The target is a DUF2141 domain-containing protein from Pseudomonadota.

Target sequence: MVGLALAFGGAGTSAAADNIGDLTIHATGFAHAHGHAVAKLFAPGDNVLGPGRWQVGMPIDGGAAVFRFKGLPAGRYAAVVFHDENDNGVIDHGLLGPSEPLGFSGGFVLSLVSGRPDFERLKFDFKPPTQTLELQVR

Starting minibinder sequence: HEKKRKVRIAVRLYDKNGNLLYQMYINTDEDELEEYLKQALDMAEDEAEELNADVVVVIVVASDDDNEEEKKEVEKKAIEILLKLLKQ

Predicted starting complex, target first:
């Protein structure tokens, strides 16, 4: 057991671990609040067209949603956010579903010219102890 | 022995009226289950406090493609991990 026991015993914050921290994704541009906002977070080697290593659903408020991912090692990640307008209580479908609003990390914009996203196109560096990623859903 | 079975950890938070406040999935391999289950419980605690949730549900699910014997092994491992963590 490393000294991480102290970090897990705090008020839910794990800031004491070596090279581990909290990522916040602040997503904006949701046209309405029906359904849920969904963020998928991917680690190296994950398929960004799949369900994601982490997947979080949050309500939309004021056209925005905030997703928190705690205890992440420093490194490269990829993120996809979408608006699940047909909320059925389970948020787990493929990246290229029908015309749902989408947001991507890494400055990627989906188009016929860009082609399909992949990890290298979406990647960003996560640097503990905290970092906020801003995404716009379109 | 070293086959990496896929597992999913699901966390769901509800208010007293049964409204879903928060949902999270972690999709990982069985050999990383303890690490990610600790993360999931910690995130669940924090989000429950932030959102004033009344009910926390944590679910560990084997892959849908696994046979019944494999699913039982994953469930047994998940139970052992949870008992270990609650002892802390």
């Amino acid at each position: 057991m490393v000294g991480l026991a102290l970090a897990f015993g705090g008020a839910g914050t794990s800031a004491a671990a070596d090279n581990i921290g909290d990522l916040t994704i602040h997503a904006t541009g949701f046209a309405h609040a029906h359904g849920h906002a969904v963020a998928k977070l991917f680690a190296p080697g994950d398929n960004v067209l799949g369900p994601g290593r982490w997947q979080v659903g949050m309500p939309i408020d004021g056209g925005a949603a905030v997703f928190r991912f705690k205890g992440l090692p420093a490194g490269r990640y990829a993120a996809v956010v979408f608006h699940d307008e047909n909320d059925n209580g389970v948020i787990d479908h493929g990246l290229l579903g029908p015309s749902e609003p989408l947001g991507f990390s890494g400055g990627f914009v989906l188009s016929l010219v860009s082609g399909r996203p992949d990890f290298e196109r979406l990647k960003f560096d996560f640097k503990p102890p905290t970092q906020t990623l801003e995404l716009q859903v379109r | 022995h070293e086959k990496k079975r896929k597992v999913r950890i699901a966390v769901r938070l509800y208010d007293k009226n049964g409204n879903l406040l928060y949902q999270m999935y972690i999709n990982t391999d069985e050999d990383e289950l303890e690490e990610y289950l600790k993360q999931a419980l910690d995130m669940a605690e924090d989000e429950a406090e932030e959102l004033n949730a009344d009910v926390v549900v944590v679910i560990v699910v084997a892959s849908d493609d696994d046979n019944e014997e494999e699913k039982k092994e994953v469930e047994k491992k998940a139970i052992e991990i949870l008992l270990k963590l609650l002892k802390q």

Every structure and outcome described here is a computed prediction, and none has been measured at the bench.

## Candidate 1: R12H/Y25L/D42Q

R12H/Y25L/D42Q seemed to leave predicted affinity about intact, and the starting design remained the parent. On the binder's second strand, L25 kept the backbone hydrogen bond that tyrosine had made to target Q55, while the other swaps gave up only glancing contacts with target V90 and S14. The binder shifted, and target K70 traded its salt bridge with binder D46 for bridges with E47 and E50.

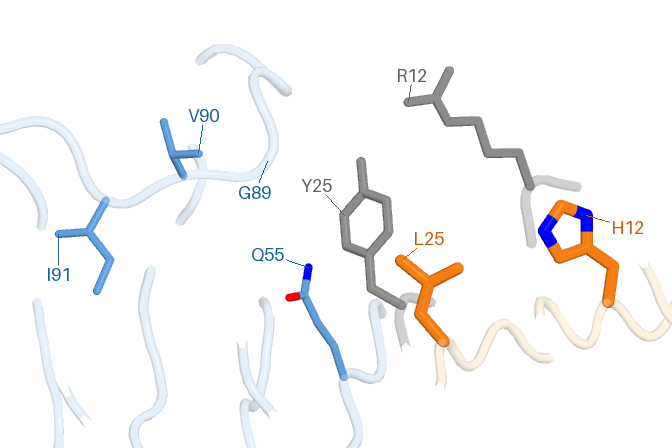
Y25L and R12H near target Q55, G89, V90 and I91, with old side chains in gray, new ones in orange and target residues in blue. In every panel, a dashed line is a polar contact in that particular model; only those that persist from model to model count as bonds in the text.

## Candidate 2: M43Y/E47H/E50N

For M43Y/E47H/E50N, the predicted consequence was much worse binding. Along the parent's first helix, M43 lay against target F69 and K70, E47 formed a salt bridge with target R68, and E50 grazed that arginine. The variant could not be placed reliably. A bulky ring at 43 or the loss of the salt bridge could have been responsible.

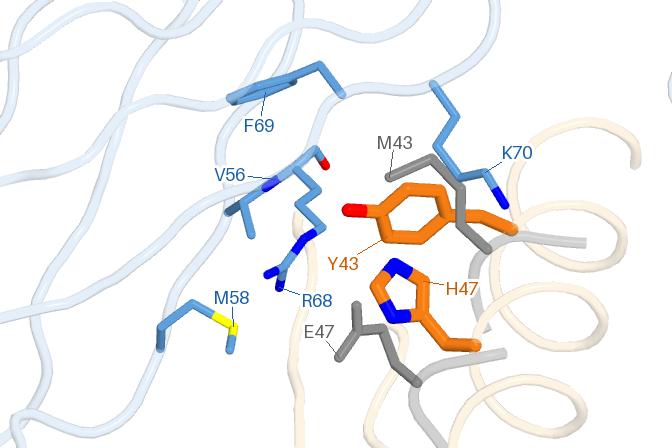
M43Y and E47H beside target V56, M58, R68, F69 and K70.

## Candidate 3: M24K/I26V/D46Y

Bearing M24K/I26V/D46Y, the binder was predicted to bind far less strongly. Binder M24 and I26 had covered target V56 and W54, and D46 had paired with target K70. No trustworthy pose emerged, but putting a charge on a hydrophobic patch, trimming its neighbour and removing a salt bridge were all plausible costs.

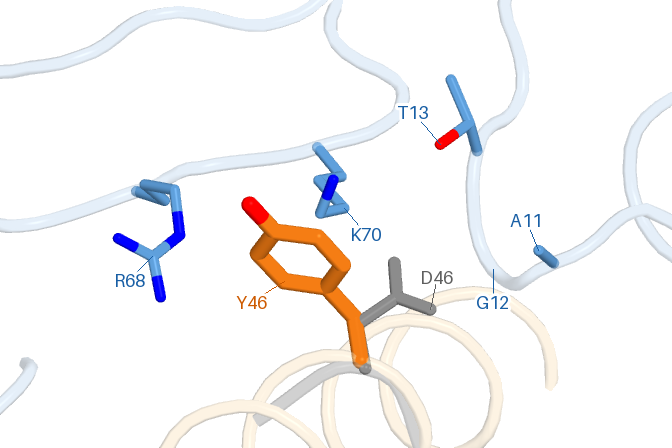
D46Y laid onto the parent's pose, near target A11, G12, T13, R68 and K70.

## Candidate 4: Y22G/N27E/Q39I

Swapping in Y22G/N27E/Q39I left a weaker predicted binder. In the parent, Y22 rested on target V56 and M58, N27 hydrogen-bonded to target G52 and R53, and Q39 to target W54 and the K70 backbone. The variant's placement was uncertain, though glycine has no side chain to pack and isoleucine's cannot form hydrogen bonds.

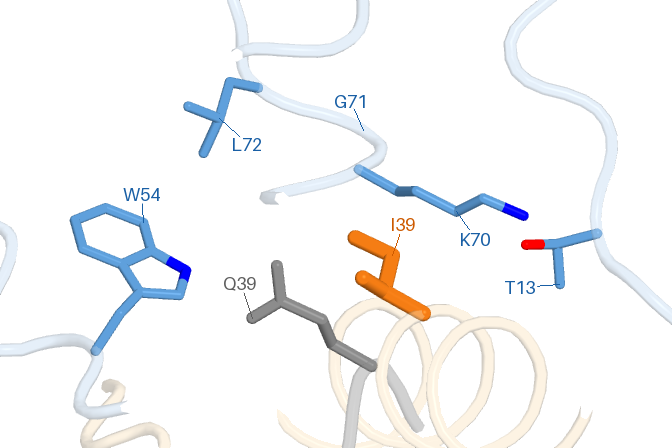
Q39I among target T13, W54, K70, G71 and L72.

## Candidate 5: Y25N/Y36L/M43W

Y25N/Y36L/M43W appeared to diminish computed affinity. Binder Y36 had hydrogen-bonded to target R53 and leaned on W54, a double role that leucine is poorly equipped for. Tryptophan may also have been too large for methionine's place against target F69 and K70. Without a dependable pose, both explanations remained conjecture.

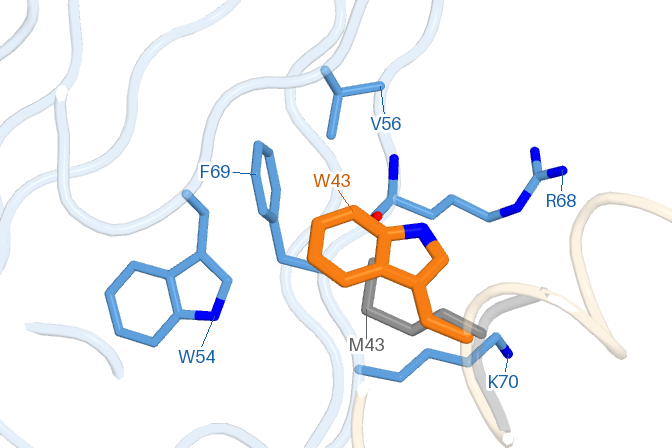
M43W superimposed on the parent's pose, with target W54, V56, R68, F69 and K70.

## Candidate 6: E50I

With E50I, the modelled effect was a large improvement in binding, and this design became the parent. The glutamate, on the binder's first helix, had only brushed target R68, whereas isoleucine packed against it. Arginine offers a hydrocarbon stem as well as a charge. Since binder E47 already paired with that charge, a nonpolar neighbour was probably more useful than another acid.

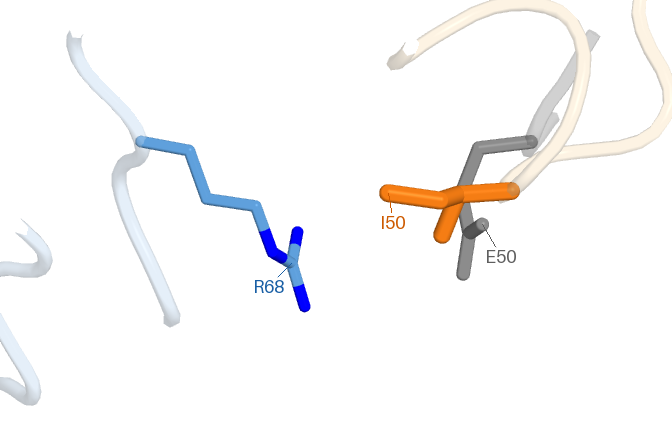
E50I next to target R68.

## Candidate 7: Q39Y

Carrying Q39Y, the binder was expected to hold the target much less tightly. Binder Q39 had packed against target W54 while hydrogen-bonding to both W54 and the backbone of K70, linking neighbouring parts of the site. This swap alone left the binding mode unresolved, suggesting that a large, rigid phenol could not reproduce the amide's geometry.

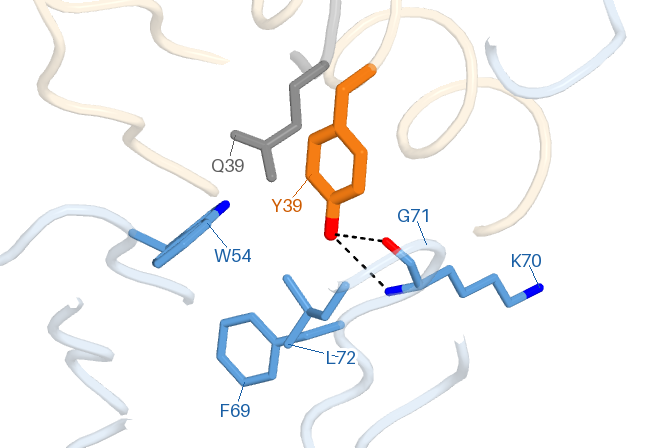
Q39Y with target W54, F69, K70, G71 and L72.

## Candidate 8: Q23N/Q39M/I50F

Introducing Q23N/Q39M/I50F made for a far weaker binder in the prediction. Binder N23 kept the backbone bond to target G57, and F50 still lay against target R68. M39 preserved the packing on target W54 but lost glutamine's hydrogen bonds. That loss was the likeliest cause, although the swaps were not separated.

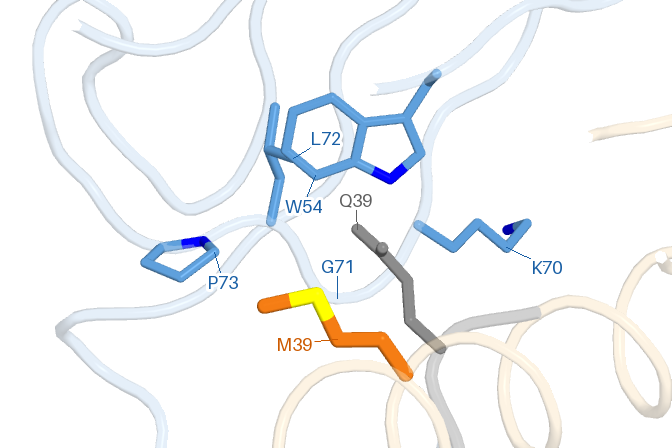
Q39M near target W54, K70, G71, L72 and P73.

## Candidate 9: Y25N/E32I/Q39M

Y25N/E32I/Q39M seemed to lower predicted affinity. Binder N25 held its backbone bond to target Q55 without tyrosine's packing, and loop position 32 made no lasting contact before or after. M39 now reached target L72 as well as W54, but this extra nonpolar contact apparently did not offset the losses, which again included the Q39 hydrogen bonds.

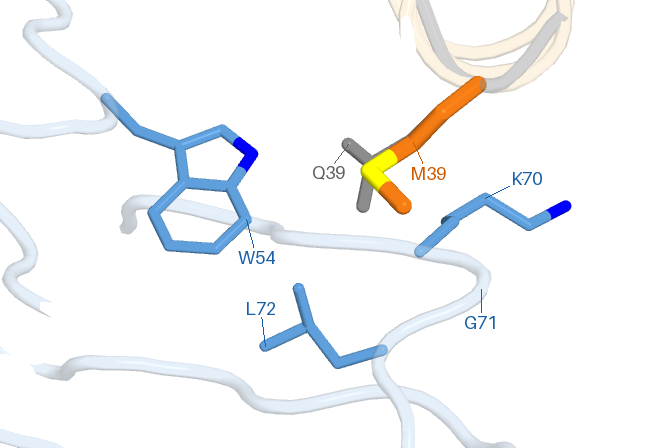
Q39M with the parent laid onto the new pose, beside target W54, K70, G71 and L72.

## Candidate 10: R8M

In the case of R8M, predicted binding roughly held, and the parent was retained. R8, on the binder's first strand, had formed a salt bridge with target D92 in the starting design but had no stable partner in this parent. Methionine merely skimmed target I91, so little was lost or gained.

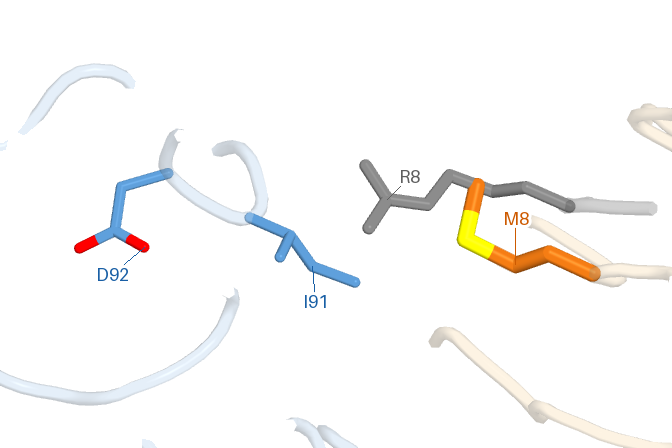
R8M beside target I91 and D92.

## Candidate 11: L21A/Y22L/D42E

With L21A/Y22L/D42E in place, the binder was modelled as binding far less strongly. The pose moved, and where binder Y22 had spanned target V56 and M58, leucine reached only V56. Binder positions 21 and 42 made marginal contacts either way, so the reduced cover of this hydrophobic patch was the most plausible explanation.

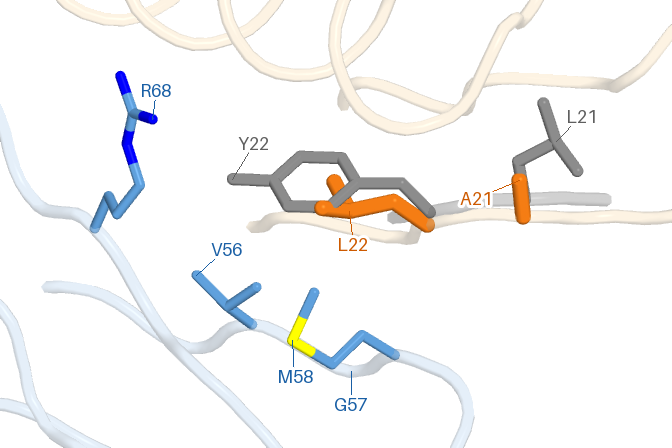
Y22L and L21A with target V56, G57, M58 and R68.

## Candidate 12: Q39E/E47T/Q88N

Swapping in Q39E/E47T/Q88N gave a much weaker predicted binder. No convincing complex was obtained. Glutamate at binder position 39 retained glutamine's shape but would be unable to donate a hydrogen bond to the target K70 backbone, and threonine at 47 lacked the charge to pair with target R68. The binder's terminal Q88 had no persistent contact to lose.

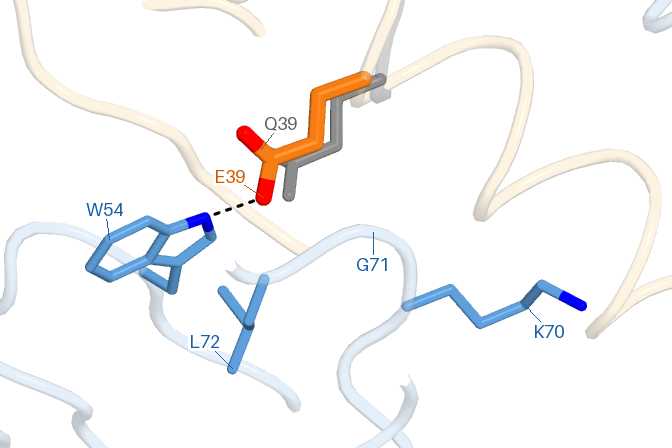
Q39E among target W54, K70, G71 and L72.

## Candidate 13: Y36E/Q39Y/D46G

Y36E/Q39Y/D46G appeared to cut modelled affinity sharply. Binder E36 lost tyrosine's hold on target R53 and scarcely reached W54, while G46 gave up both packing and the salt bridge with target K70. Y39 did lie against target W54 and bond to the K70 backbone, but, like methionine before it, lacked the hydrogen bond to W54. Any of these losses could have contributed.

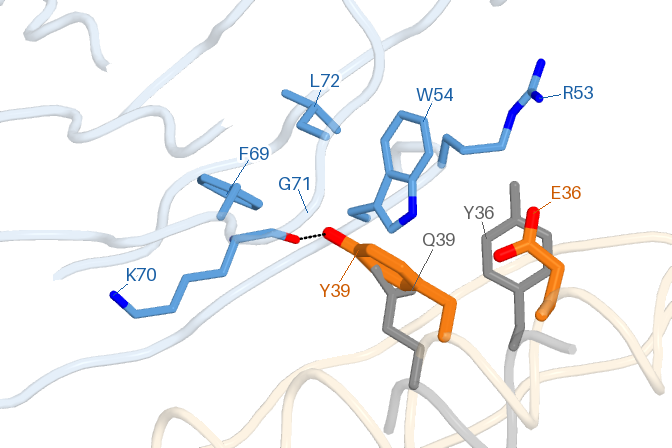
Q39Y and Y36E with target R53, W54, F69, K70, G71 and L72.

## Candidate 14: M24L/Y25I/E45K

For M24L/Y25I/E45K, the computed result was better binding, and all three swaps joined E50I in the parent. Binder I25 kept the backbone bond and packing with target Q55 and added packing against D92. L24 touched target V56 more lightly than methionine had, and position 45 stayed out of contact.

As the pose adjusted, binder L20 gained a backbone hydrogen bond and packing with target H36, while Q39 stopped packing against target W54 but kept its hydrogen bonds. The gain may have come from the new contacts or from isoleucine's preference for strands, but no single swap could be credited.

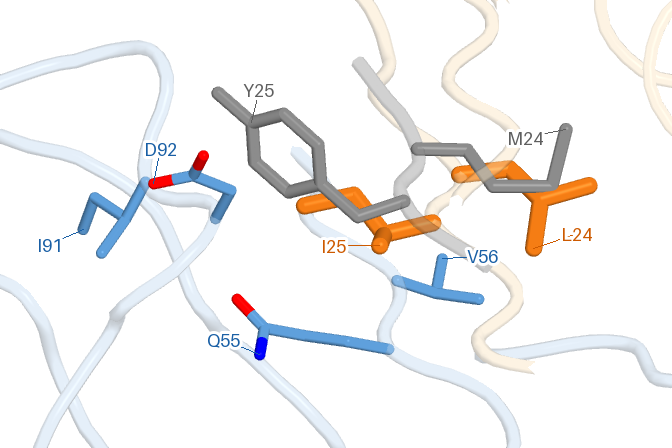
Y25I and M24L near target Q55, V56, I91 and D92.

## Candidate 15: L24V/I50D/V58T

Bearing L24V/I50D/V58T, the binder was predicted to bind less strongly. In an altered pose, binder V24 settled against target V56, and D50 replaced isoleucine's packing on target R68 with a salt bridge. The result fitted the idea that nonpolar contact served position 50 better than charge. However, binder T58, which did not engage the target, could also have unsettled the fold.

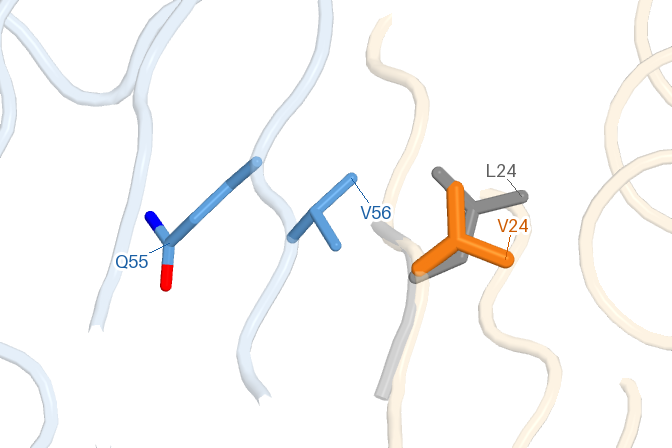
L24V beside target Q55 and V56.

## Candidate 16: L21V/Y22I/M43K

Putting in L21V/Y22I/M43K left the binder far weaker by prediction. Its position on the target became uncertain. The swaps removed the ring that had covered target V56 and M58, and placed a positive charge where methionine had lain against target F69 and K70. Poorer packing and repulsion from that lysine were both reasonable suspects.

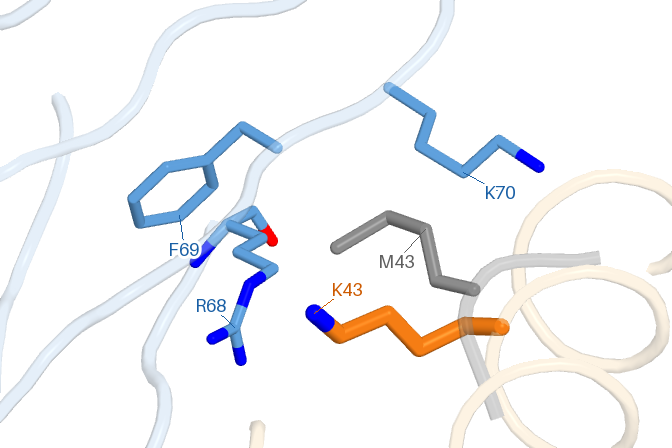
M43K overlaid on the parent's pose, with target R68, F69 and K70.

## Candidate 17: D42L

D42L seemed to leave computed affinity essentially unchanged and was not carried forward. The binder's aspartate had only grazed target K70, and leucine packed against it as the pose shifted. Chemically this resembled E50I, and the contacts did not explain why it brought no similar gain.

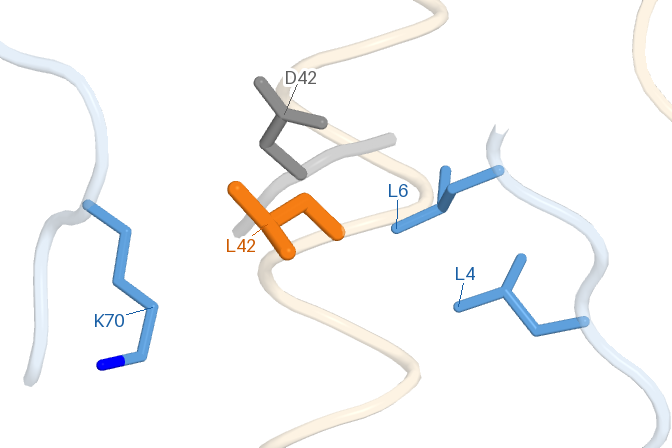
D42L near target L4, L6 and K70.

## Candidate 18: R12Q/I25L/I26L

The predicted consequence of R12Q/I25L/I26L was worse binding. Binder L25 kept its contacts with target Q55 and exchanged D92 for I91, which binder Q12 also brushed. L26 still rested on target W54, and in the shifted pose binder Q23 gained a hydrogen bond to the target V90 backbone. These contacts did not account for the decline, although the β-branched isoleucines may have supported the strand better.

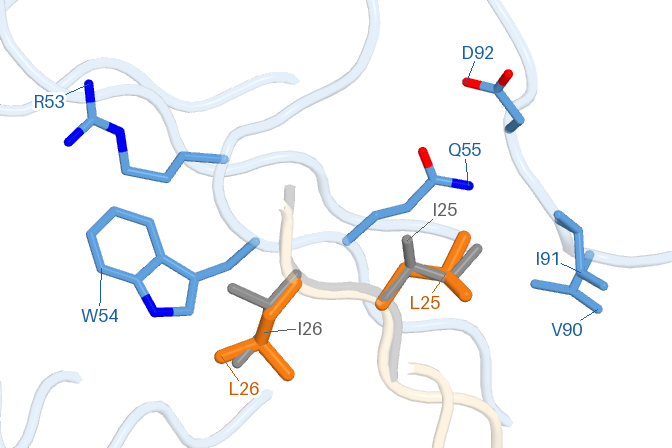
I25L and I26L with target R53, W54, Q55, V90, I91 and D92.

## Candidate 19: Q23E/A48K/I79L

Carrying Q23E/A48K/I79L, the binder was predicted to bind more strongly, and these swaps were kept. Binder E23 preserved the backbone bond to target G57, while helical positions 48 and 79 made no sustained contact before or after. Binder Q39 regained its packing against target W54, but L20 and I25 stopped packing on target H36 and Q55, and a salt bridge this parent had made between R8 and target D92 disappeared. The contacts offered no clear reason for the improvement.

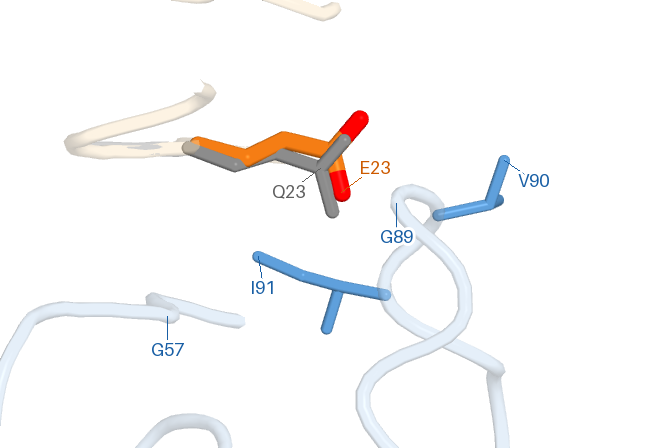
Q23E near target G57, G89, V90 and I91.

## The resulting design

Candidate 19 was the best design overall, with far better predicted binding than the start and a confidently modelled interface. It combined E50I, M24L/Y25I/E45K and Q23E/A48K/I79L.

Final sequence: HEKKRKVRIAVRLYDKNGNLLYELIINTDEDELEEYLKQALDMAKDEKEILNADVVVVIVVASDDDNEEEKKEVEKKALEILLKLLKQ

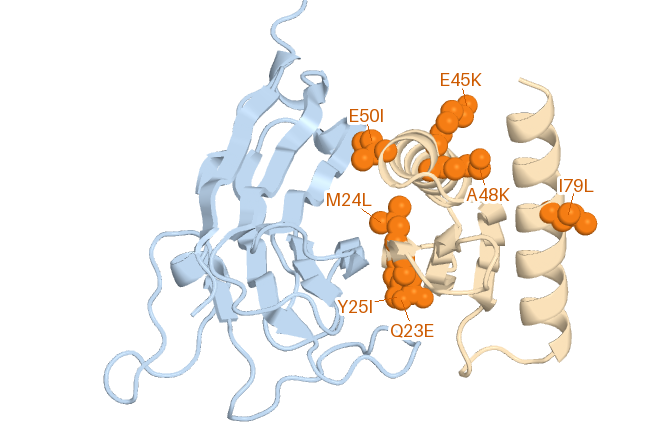
The whole final complex, with the target in pale blue, the binder in pale orange and side chains that differ from the start as orange spheres.

## What this target wants from a binder

The predictions favored a binder strand paired with the target's strand, with E23, I25 and N27 making backbone hydrogen bonds to target G57, Q55 and R53, and the L20 backbone bonding to target H36. Pairing at 23 and 25 survived several side-chain changes. The better designs kept an aromatic Y22 across target V56 and M58, and hydrophobic I26 and Y36 against target W54.

On the binder's first helix, they favored glutamine at 39, hydrogen-bonded to target W54 and the K70 backbone, and a flexible, nonpolar methionine at 43 against target F69 and K70. Acids at 46 and 47 paired with target K70 and R68, and isoleucine at 50 packed against that arginine. The evidence was cleanest for Q39 and I50, where single swaps had large effects, while the other preferences were inferred from grouped swaps.

Above all, the predictions argued against replacing binder Q39, since every candidate that did so fared worse. They also disfavored combinations that shrank Y22 or Y36, put a ring or a charge at 43, removed the acid at 46 or 47, or returned an acid to position 50.